Biochemist: What are the two sequences?

The target, small acid-soluble spore protein Tlp from Eubacteriales: MDNNSGTIKEMHEEEGREKIKKLQKKIDTTKYNMEVSSEILAETPSDTQKVKLIEKNKRRRHGIAGLEKEIRDMEEALEK

The starting antibody Fv: VH: QVQLQQSRAELARPGASVKMSCKASGYTFTSGAIQWVKQRPGQALEWIGYILPGSGDTKNNQKFKDKATLTADKSSSTAYMQLSSLTSDDSAVYYCARNHFLGGYWGQGTTLTVSS VL: DIVLTQSPAILSVTPGDSVSLSCRASQSVIILLHWYQQRSHESPRLLITYADMLLSGIPSRFSGNGSGTDFTLNINSVETEDFGMYFCQQGRNNLYTFGGGTKLEIK

Here is the predicted structure of the unmutated complex.
């Protein structure tokens, strides 16, 4: 077994960092979409339309929480 | 980081007018309403109205329709509230606020004292 | 105008107790109801938006439920930092009102 084990470890660490970057980008995009929906909510006179936007933003917030947990788990794994 | 920085405490005489400011930073100023809230000492919160900084559109509590005028200056990211025909009942802390799915942000408050 | 009635006006508890604060609307506000905490000498802080959505950075011991006219804020295992005023706010038809508040105080 040559020096490949060190290079394989470096590859796995880089893959982990790259996935964290992709997950963070998903979070940022989702937050931006929530910001846009919050602008629309402030201007929306119809309570029915407001409720639809609210429900969509609740799903987005829940999705962000799941992605944040995934990032924390991956960061902890990279520290080992 | 989002901040709403409010202007200094005001001391005014009955019948005068005052204009308070609320400077926003750390977010896109036009992305949501700025709300104004009154609180007299030891009392509940009272909604005054809001402004949509992008359009300049406002909506007011009917109680404050002739009392409070809400404006915004997009170039300085600052919302304003003018209170007219002041009486001792106008003595209170006034907050600006922005509620959002990602967080609620409140200014530190501006204290107005109306004293003869 | 939609009137929000909060009860009780004062709630005296020992740290570690679990409590529920009530907010009742004079007519339906659907889910357009928000909960705020105000500690002494501080600005209000948004805890819960749209009846049950806990904001980021708010401890998970806080929760909200309800729809229509009856809403509840729950605090599981009150901590010393939780004492202060709690206000509900509704926003039906983009016209906002606050409840009169509940004071949470140490027994």
């Amino acid at each position: 077994m040559d020096n490949n084990s060190g290079t394989i470890k470096e590859m796995h660490e880089e893959e982990g960092r790259e996935k964290i970057k992709k997950l963070q980008k998903k979070i940022d995009t989702t937050k931006y979409n929530m910001e846009v929906s919050s602008e629309i909510l402030a201007e929306t006179p119809s309570d029915t339309q407001k409720v639809k936007l609210i429900e969509k933003n609740k799903r987005r917030r829940h999705g962000i929480a799941g992605l944040e947990k995934e990032i924390r788990d991956m960061e902890e794994a990279l520290e080992k | 980081q989002v901040q709403l920085q409010q202007s200094r405490a005001e001391l005014a005489r009955p019948g005068a007018s005052v204009k308070m400011s609320c400077k926003a930073s750390g977010y896109t100023f036009t992305s949501g309403a700025i709300q104004w809230v009154k609180q007299r000492p030891g009392q509940a919160l009272e909604w005054i109205g809001y402004i949509l900084p992008g359009s300049g559109d406002t909506k007011n509590n009917q109680k404050f329709k002739d009392k409070a005028t809400l404006t915004a200056d997009k170039s300085s990211s600052t919302a304003y509230m003018q209170l007219s025909s002041l009486t001792s009942d106008d003595s209170a802390v006034y907050y600006c606020a922005r509620n959002h799915f990602l967080g609620g942000y409140w200014g530190q408050g501006t204290t107005l004292t109306v004293s003869s | 105008d939609i009137v929000l009635t909060q009860s009780p006006a004062i709630l005296s508890v020992t740290p570690g107790d679990s409590v529920s604060l009530s907010c009742r609307a004079s007519q339906s506000v659907i889910i357009l109801l928000h909960w705020y905490q105000q500690r002494s000498h501080e600005s209000p802080r948004l805890l819960i938006t749209y009846a049950d959505m806990l904001l980021s950075g708010i401890p998970s011991r806080f929760s909200g439920n309800g729809s229509g006219t009856d809403f509840t804020l729950n605090i599981n295992s009150v901590e010393t930092e939780d004492f202060g005023m709690y206000f509900c706010q509704q926003g039906r038809n983009n016209l906002y009102t606050f409840g009169g508040g509940t004071k949470l105080e140490i027994k």

Structural biologist: Antibody residues are labelled HC (heavy chain) or LC (light chain) and numbered sequentially along each; unlabelled residues are the target's. The site is mostly helical, with acidic Glu35, Glu39 and Asp47, basic Lys50, Lys58 and Arg61, and hydrophobic Met34, Leu41, Val51 and Ile54. All structures and outcomes here come from computation, not measurement.

Biochemist: The opening round is LC p.Arg92Lys + LC p.Asn93His. What do the old residues touch?

Structural biologist: Both hold Asp47, the arginine by a salt bridge, the asparagine through its backbone. The ranking hardly moves, so the baseline stays. Lysine loses the bridge while histidine adds a hydrogen bond, perhaps an even trade.

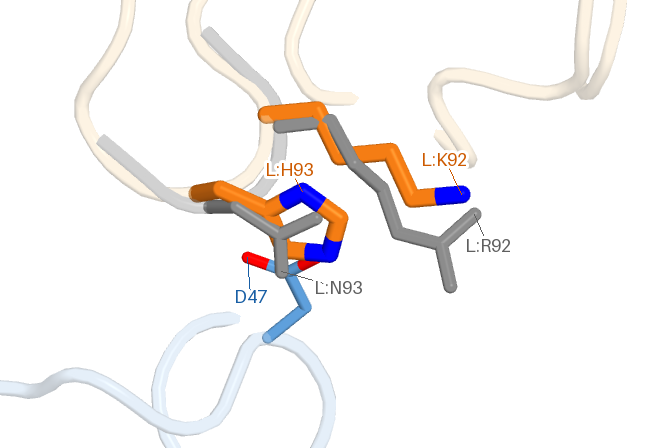
LC p.Arg92Lys + LC p.Asn93His beside Asp47, with old side chains gray, new ones orange and target residues blue. Throughout, dashed lines are the polar contacts of just the one model drawn; the discussion ignores those that don't recur across predictions.

Biochemist: And HC p.Phe29Trp + LC p.Leu32Phe?

Structural biologist: HC Phe29 has no steady contact; LC Leu32, in CDR-L1, rests against Asp47. The pair ranks higher and becomes the baseline. The tryptophan stays off the target, but the phenylalanine reaches Asp47, Lys50, Val51 and Ile54. Its broad ring plausibly covers more nonpolar surface, though neither swap is tested alone.

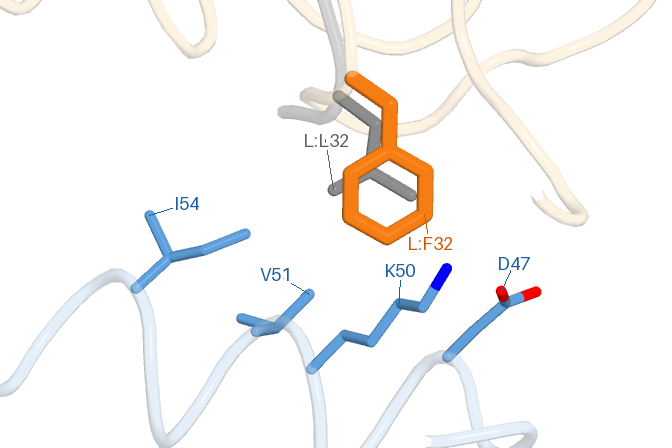
LC p.Leu32Phe among Asp47, Lys50, Val51 and Ile54.

Biochemist: What about HC p.Gly32Ala + LC p.Asn94Ser?

Structural biologist: The glycine grazes Glu39; LC Asn94, in CDR-L3, hydrogen-bonds to Lys50 and the Ala42 backbone. The predicted effect is neutral, and neither is kept. Alanine makes no steady contact and serine only brushes those partners, so the bonds seem dispensable.

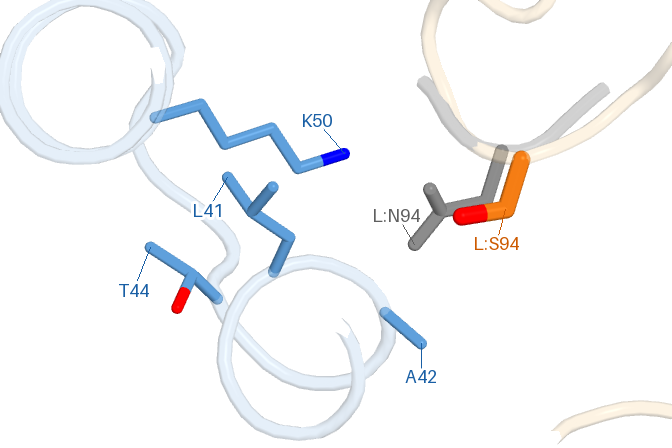
LC p.Asn94Ser near Ala42 and Lys50.

Biochemist: Next, HC p.Ser31Ala + LC p.Asp52Glu + LC p.Arg92Phe + LC p.Asn94Tyr?

Structural biologist: The serine skims Glu35 and Glu39, LC Asp52 and LC Arg92 form salt bridges to Lys58 and Asp47, and LC Asn94 bonds to Ala42 and Lys50. This design is far less likely to bind, by the model. No reliable complex emerges, so any blame on the aromatics replacing polar residues is conjecture.

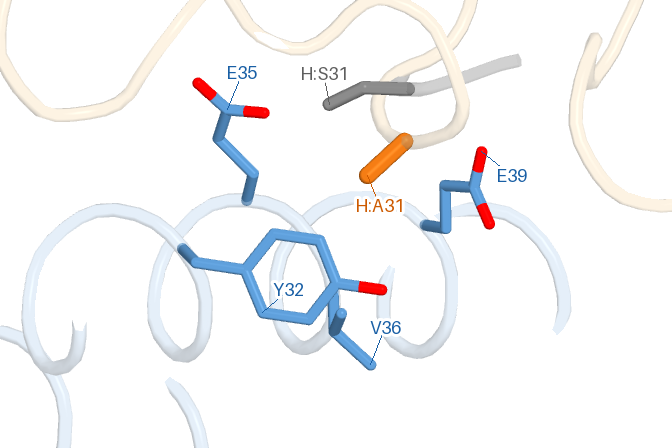
HC p.Ser31Ala with Glu35 and Glu39.

Biochemist: How about HC p.His100Ile + HC p.Leu102Pro, in CDR-H3?

Structural biologist: The histidine lies against Glu35, the leucine against Lys31 and Met34. The design ranks lower. Both swaps shed those contacts, and HC Phe101 between them loses Leu41, Ile54 and Asn57. Proline may distort the loop, and isoleucine offers a glutamate no polar partner.

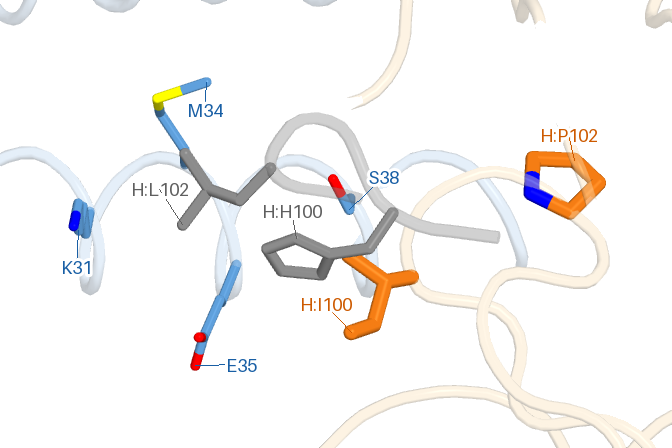
HC p.His100Ile + HC p.Leu102Pro near Lys31, Met34, Glu35 and Ser38.

Biochemist: Then HC p.Thr28Val + HC p.Thr30Phe + LC p.Phe32Tyr + LC p.Tyr50Leu?

Structural biologist: The threonines graze Glu35 and Glu39. LC Phe32 covers its four-residue patch, and LC Tyr50, in CDR-L2, meets Ile54, with a backbone hydrogen bond to Lys58. The predicted effect is strongly negative. The model cannot place the antibody convincingly; altering both rings over Ile54 may be responsible.

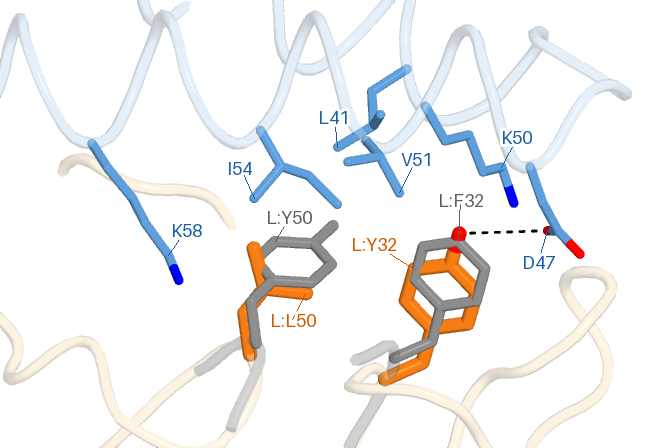
LC p.Phe32Tyr + LC p.Tyr50Leu around Leu41, Val51 and Ile54.

Biochemist: What happens with HC p.Ser55Asn + HC p.Arg98Leu?

Structural biologist: The serine makes no steady contact, and the arginine, originally bridged to Glu35, now only brushes it. The result is predicted to bind more tightly and becomes the baseline. Neither newcomer engages the target, but HC Thr30 gains a hydrogen bond to Glu39, HC His100 shifts from Glu35 to Ser38, and HC Phe101 reaches Ser37. The loops may simply settle better.

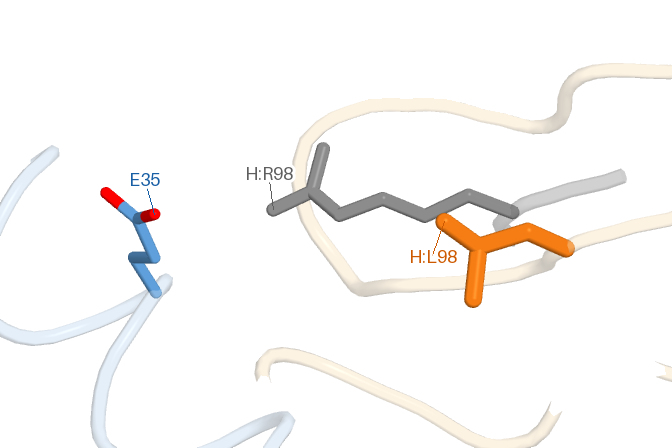
HC p.Arg98Leu near Glu35.

Biochemist: And LC p.Ile30Asn + LC p.Ile31Ser + LC p.Phe32Trp + LC p.Ser56Gly?

Structural biologist: LC Ile30 sits against Asp47, LC Ile31 against Val51 and Ile54, and LC Phe32 against all three plus Lys50; the serine skims Arg61. The set ranks far lower. Both isoleucine replacements lose contact and tryptophan misses Val51, suggesting this patch needs its hydrophobic cover.

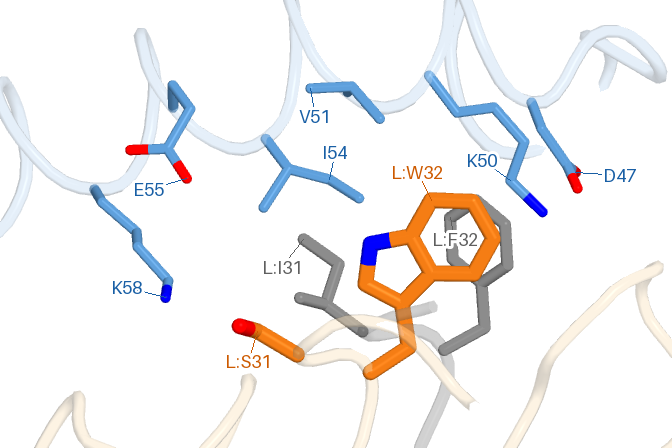
LC p.Ile31Ser + LC p.Phe32Trp beside Asp47, Lys50, Val51 and Ile54.

Biochemist: What of HC p.Thr28Asn + HC p.Gly32Ser + LC p.Asn93Asp + LC p.Asn94Arg?

Structural biologist: The first three lightly touch Glu35, Ala42 and Asp47, respectively; LC Asn94 bonds to Lys50. Binding is predicted to weaken. Arginine finds the Ala42 and Thr44 backbones but sits near Lys50, while the new aspartate sits near Asp47. Like-charge repulsion is a plausible cost.

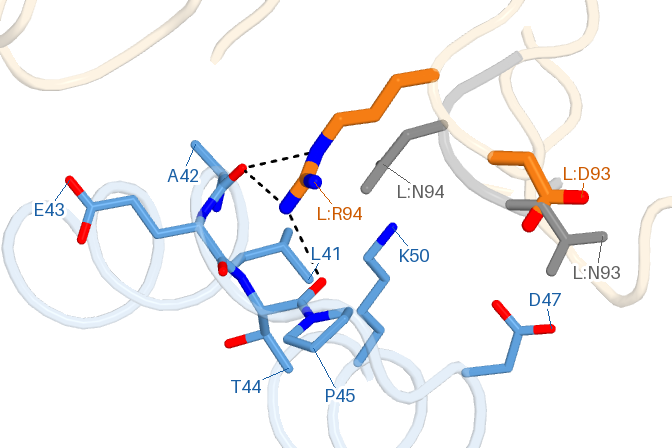
LC p.Asn93Asp + LC p.Asn94Arg near Ala42, Thr44, Asp47 and Lys50.

Biochemist: Now HC p.Ala33Gln + HC p.Phe101Trp?

Structural biologist: The alanine grazes Ala42. HC Phe101 is central, contacting Met34, Ser37, Ser38, Leu41, Ile54 and Asn57, with backbone bonds to Ser38 and Arg61. The pair ranks lower. Glutamine makes no steady contact; tryptophan gains Lys58 but loses Ser37, Leu41 and the backbone bonds, perhaps fitting awkwardly in this setting.

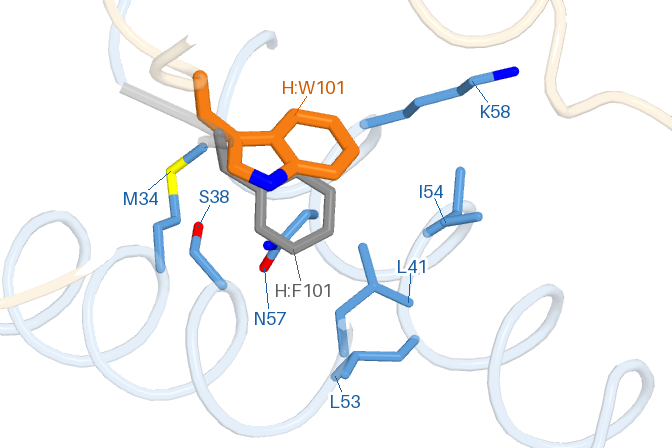
HC p.Phe101Trp among Met34, Ser38, Leu41, Ile54 and Lys58.

Biochemist: And HC p.Phe101Ile + LC p.Ile31Ala + LC p.Asn93Tyr + LC p.Asn94Asp?

Structural biologist: HC Phe101 and LC Ile31 share Ile54, the latter also covering Val51; the asparagines brush Asp47 and bond to Lys50, respectively. By the model, binding becomes much less likely. The new isoleucine misses Leu41 and Ile54, and alanine and tyrosine make no steady contact. Aspartate bridges to Lys50, apparently too little to offset the lost packing.

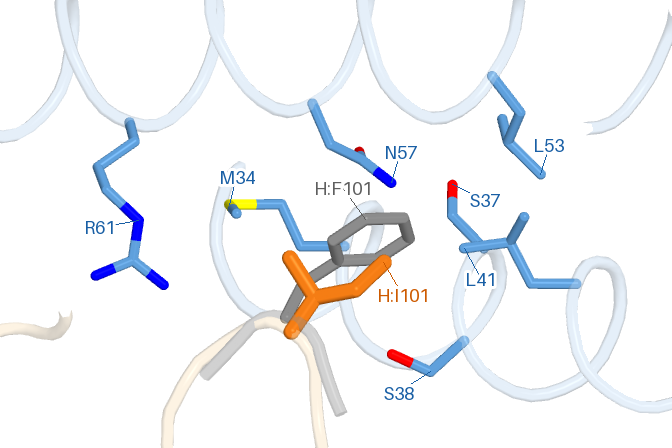
HC p.Phe101Ile among Met34, Ser38, Leu41 and Asn57.

Biochemist: How does HC p.Thr28Asn + HC p.Ser31Tyr + LC p.Tyr50Val + LC p.Asn94Ile fare?

Structural biologist: The threonine skims Glu35, the serine bonds to it, LC Tyr50 contacts Leu41, Ile54 and Lys58, and LC Asn94 bonds to Lys50. The design ranks much lower. The new tyrosine engages Tyr32, Glu35, Val36 and Glu39, but valine retains only Ile54 and isoleucine loses Lys50. Gains at the edge seemingly cannot repay losses at the centre.

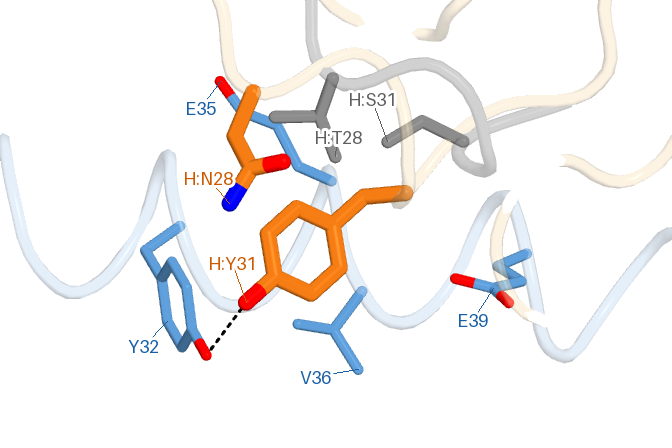
HC p.Thr28Asn + HC p.Ser31Tyr near Tyr32, Glu35, Val36 and Glu39.

Biochemist: What about HC p.Ala33Gln + HC p.Phe101Trp + HC p.Gly103Phe + LC p.Leu55Ala?

Structural biologist: The alanine grazes Ala42, HC Phe101 spans the central patch, the glycine has no steady contact, and the leucine brushes Arg61. The predicted effect is positive, making this the baseline. Tryptophan now contacts Leu41, Ile54 and Asn57, while HC His100 bonds to Glu35 and leans on Glu39. The first two swaps ranked lower as a pair, so one or both additions matter. Neither engages the target; they may reposition CDR-H3.

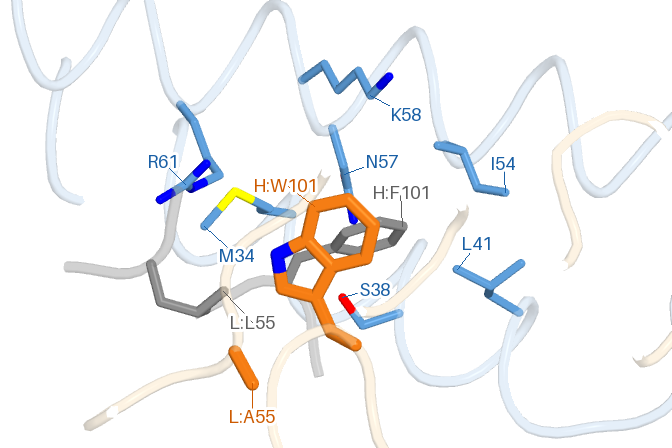
HC p.Phe101Trp + LC p.Leu55Ala around Leu41, Ile54, Asn57 and Arg61.

Biochemist: Then HC p.Asn99Gln + LC p.Asp52Asn?

Structural biologist: HC Asn99 has no steady partner; LC Asp52 bridges to Lys58. The ranking is essentially unchanged, and the baseline stands. Glutamine skims Ala42 and the new asparagine only grazes Lys58, suggesting that bridge contributes little.

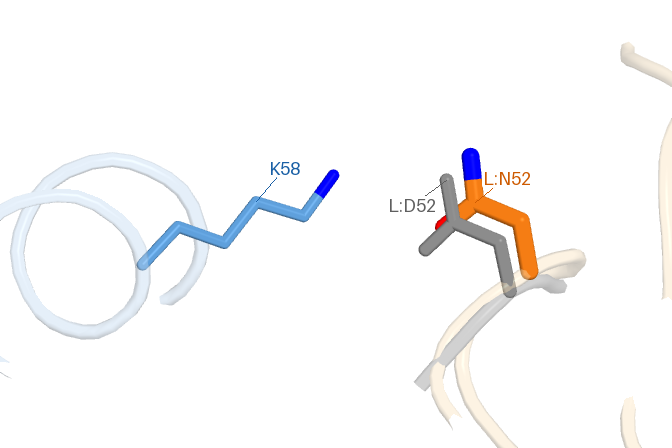
LC p.Asp52Asn beside Lys58.

Biochemist: And HC p.Tyr50Asp + LC p.Asn94Tyr?

Structural biologist: HC Tyr50 makes no steady contact, and LC Asn94 bonds to Lys50. The pair is predicted to bind far more weakly. Neither replacement engages the target, and HC Leu52 loses Glu43. Serine's earlier loss of the Lys50 bond was tolerated, so tyrosine's bulk or lost support within the antibody may matter more.

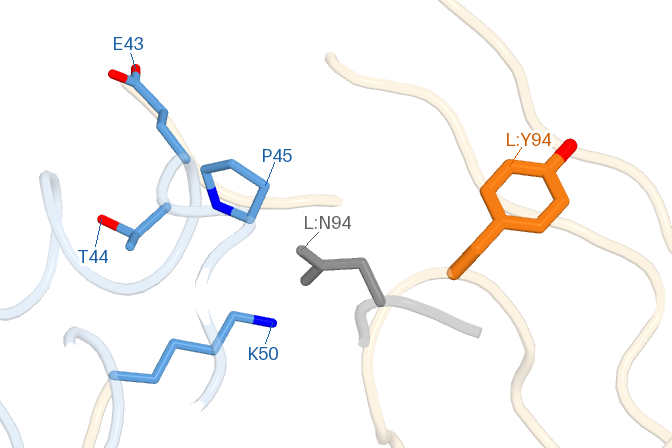
LC p.Asn94Tyr near Glu43, Thr44 and Lys50.

Biochemist: Which design comes out best?

Structural biologist: The one carrying HC p.Phe29Trp + HC p.Ala33Gln + HC p.Ser55Asn + HC p.Arg98Leu + HC p.Phe101Trp + HC p.Gly103Phe + LC p.Leu32Phe + LC p.Leu55Ala. It ranks far above the start, with a confidently predicted interface.

Its sequence: VH: QVQLQQSRAELARPGASVKMSCKASGYTWTSGQIQWVKQRPGQALEWIGYILPGNGDTKNNQKFKDKATLTADKSSSTAYMQLSSLTSDDSAVYYCALNHWLFGYWGQGTTLTVSS VL: DIVLTQSPAILSVTPGDSVSLSCRASQSVIIFLHWYQQRSHESPRLLITYADMLASGIPSRFSGNGSGTDFTLNINSVETEDFGMYFCQQGRNNLYTFGGGTKLEIK

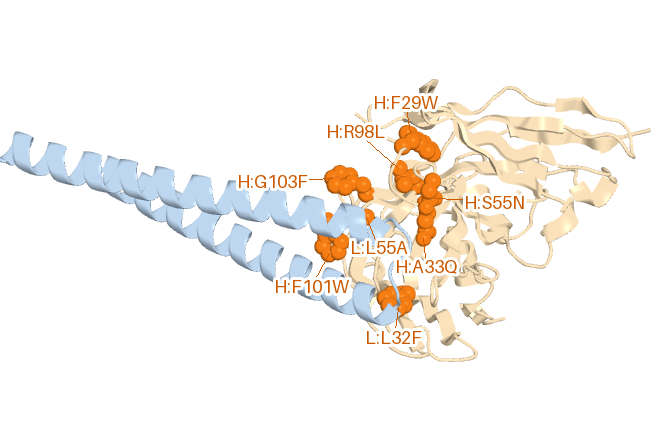
The final complex, with the target pale blue, the binder pale orange and changed side chains as orange spheres.

Biochemist: So what does this target want?

Structural biologist: The predictions favor hydrophobic cover over Leu41, Val51 and Ile54, from LC Ile31, LC Phe32, LC Tyr50 and an aromatic at HC 101, where tryptophan helps only in the right company. Around that core, they favor HC His100 facing Glu35 and a small polar residue at LC 94. The salt bridges to Asp47 and Lys58 look replaceable. Although the evidence comes from combined swaps, the predictions argue against shrinking the core side chains, proline at HC 102, bulk at LC 94, and like charges beside Asp47 or Lys50.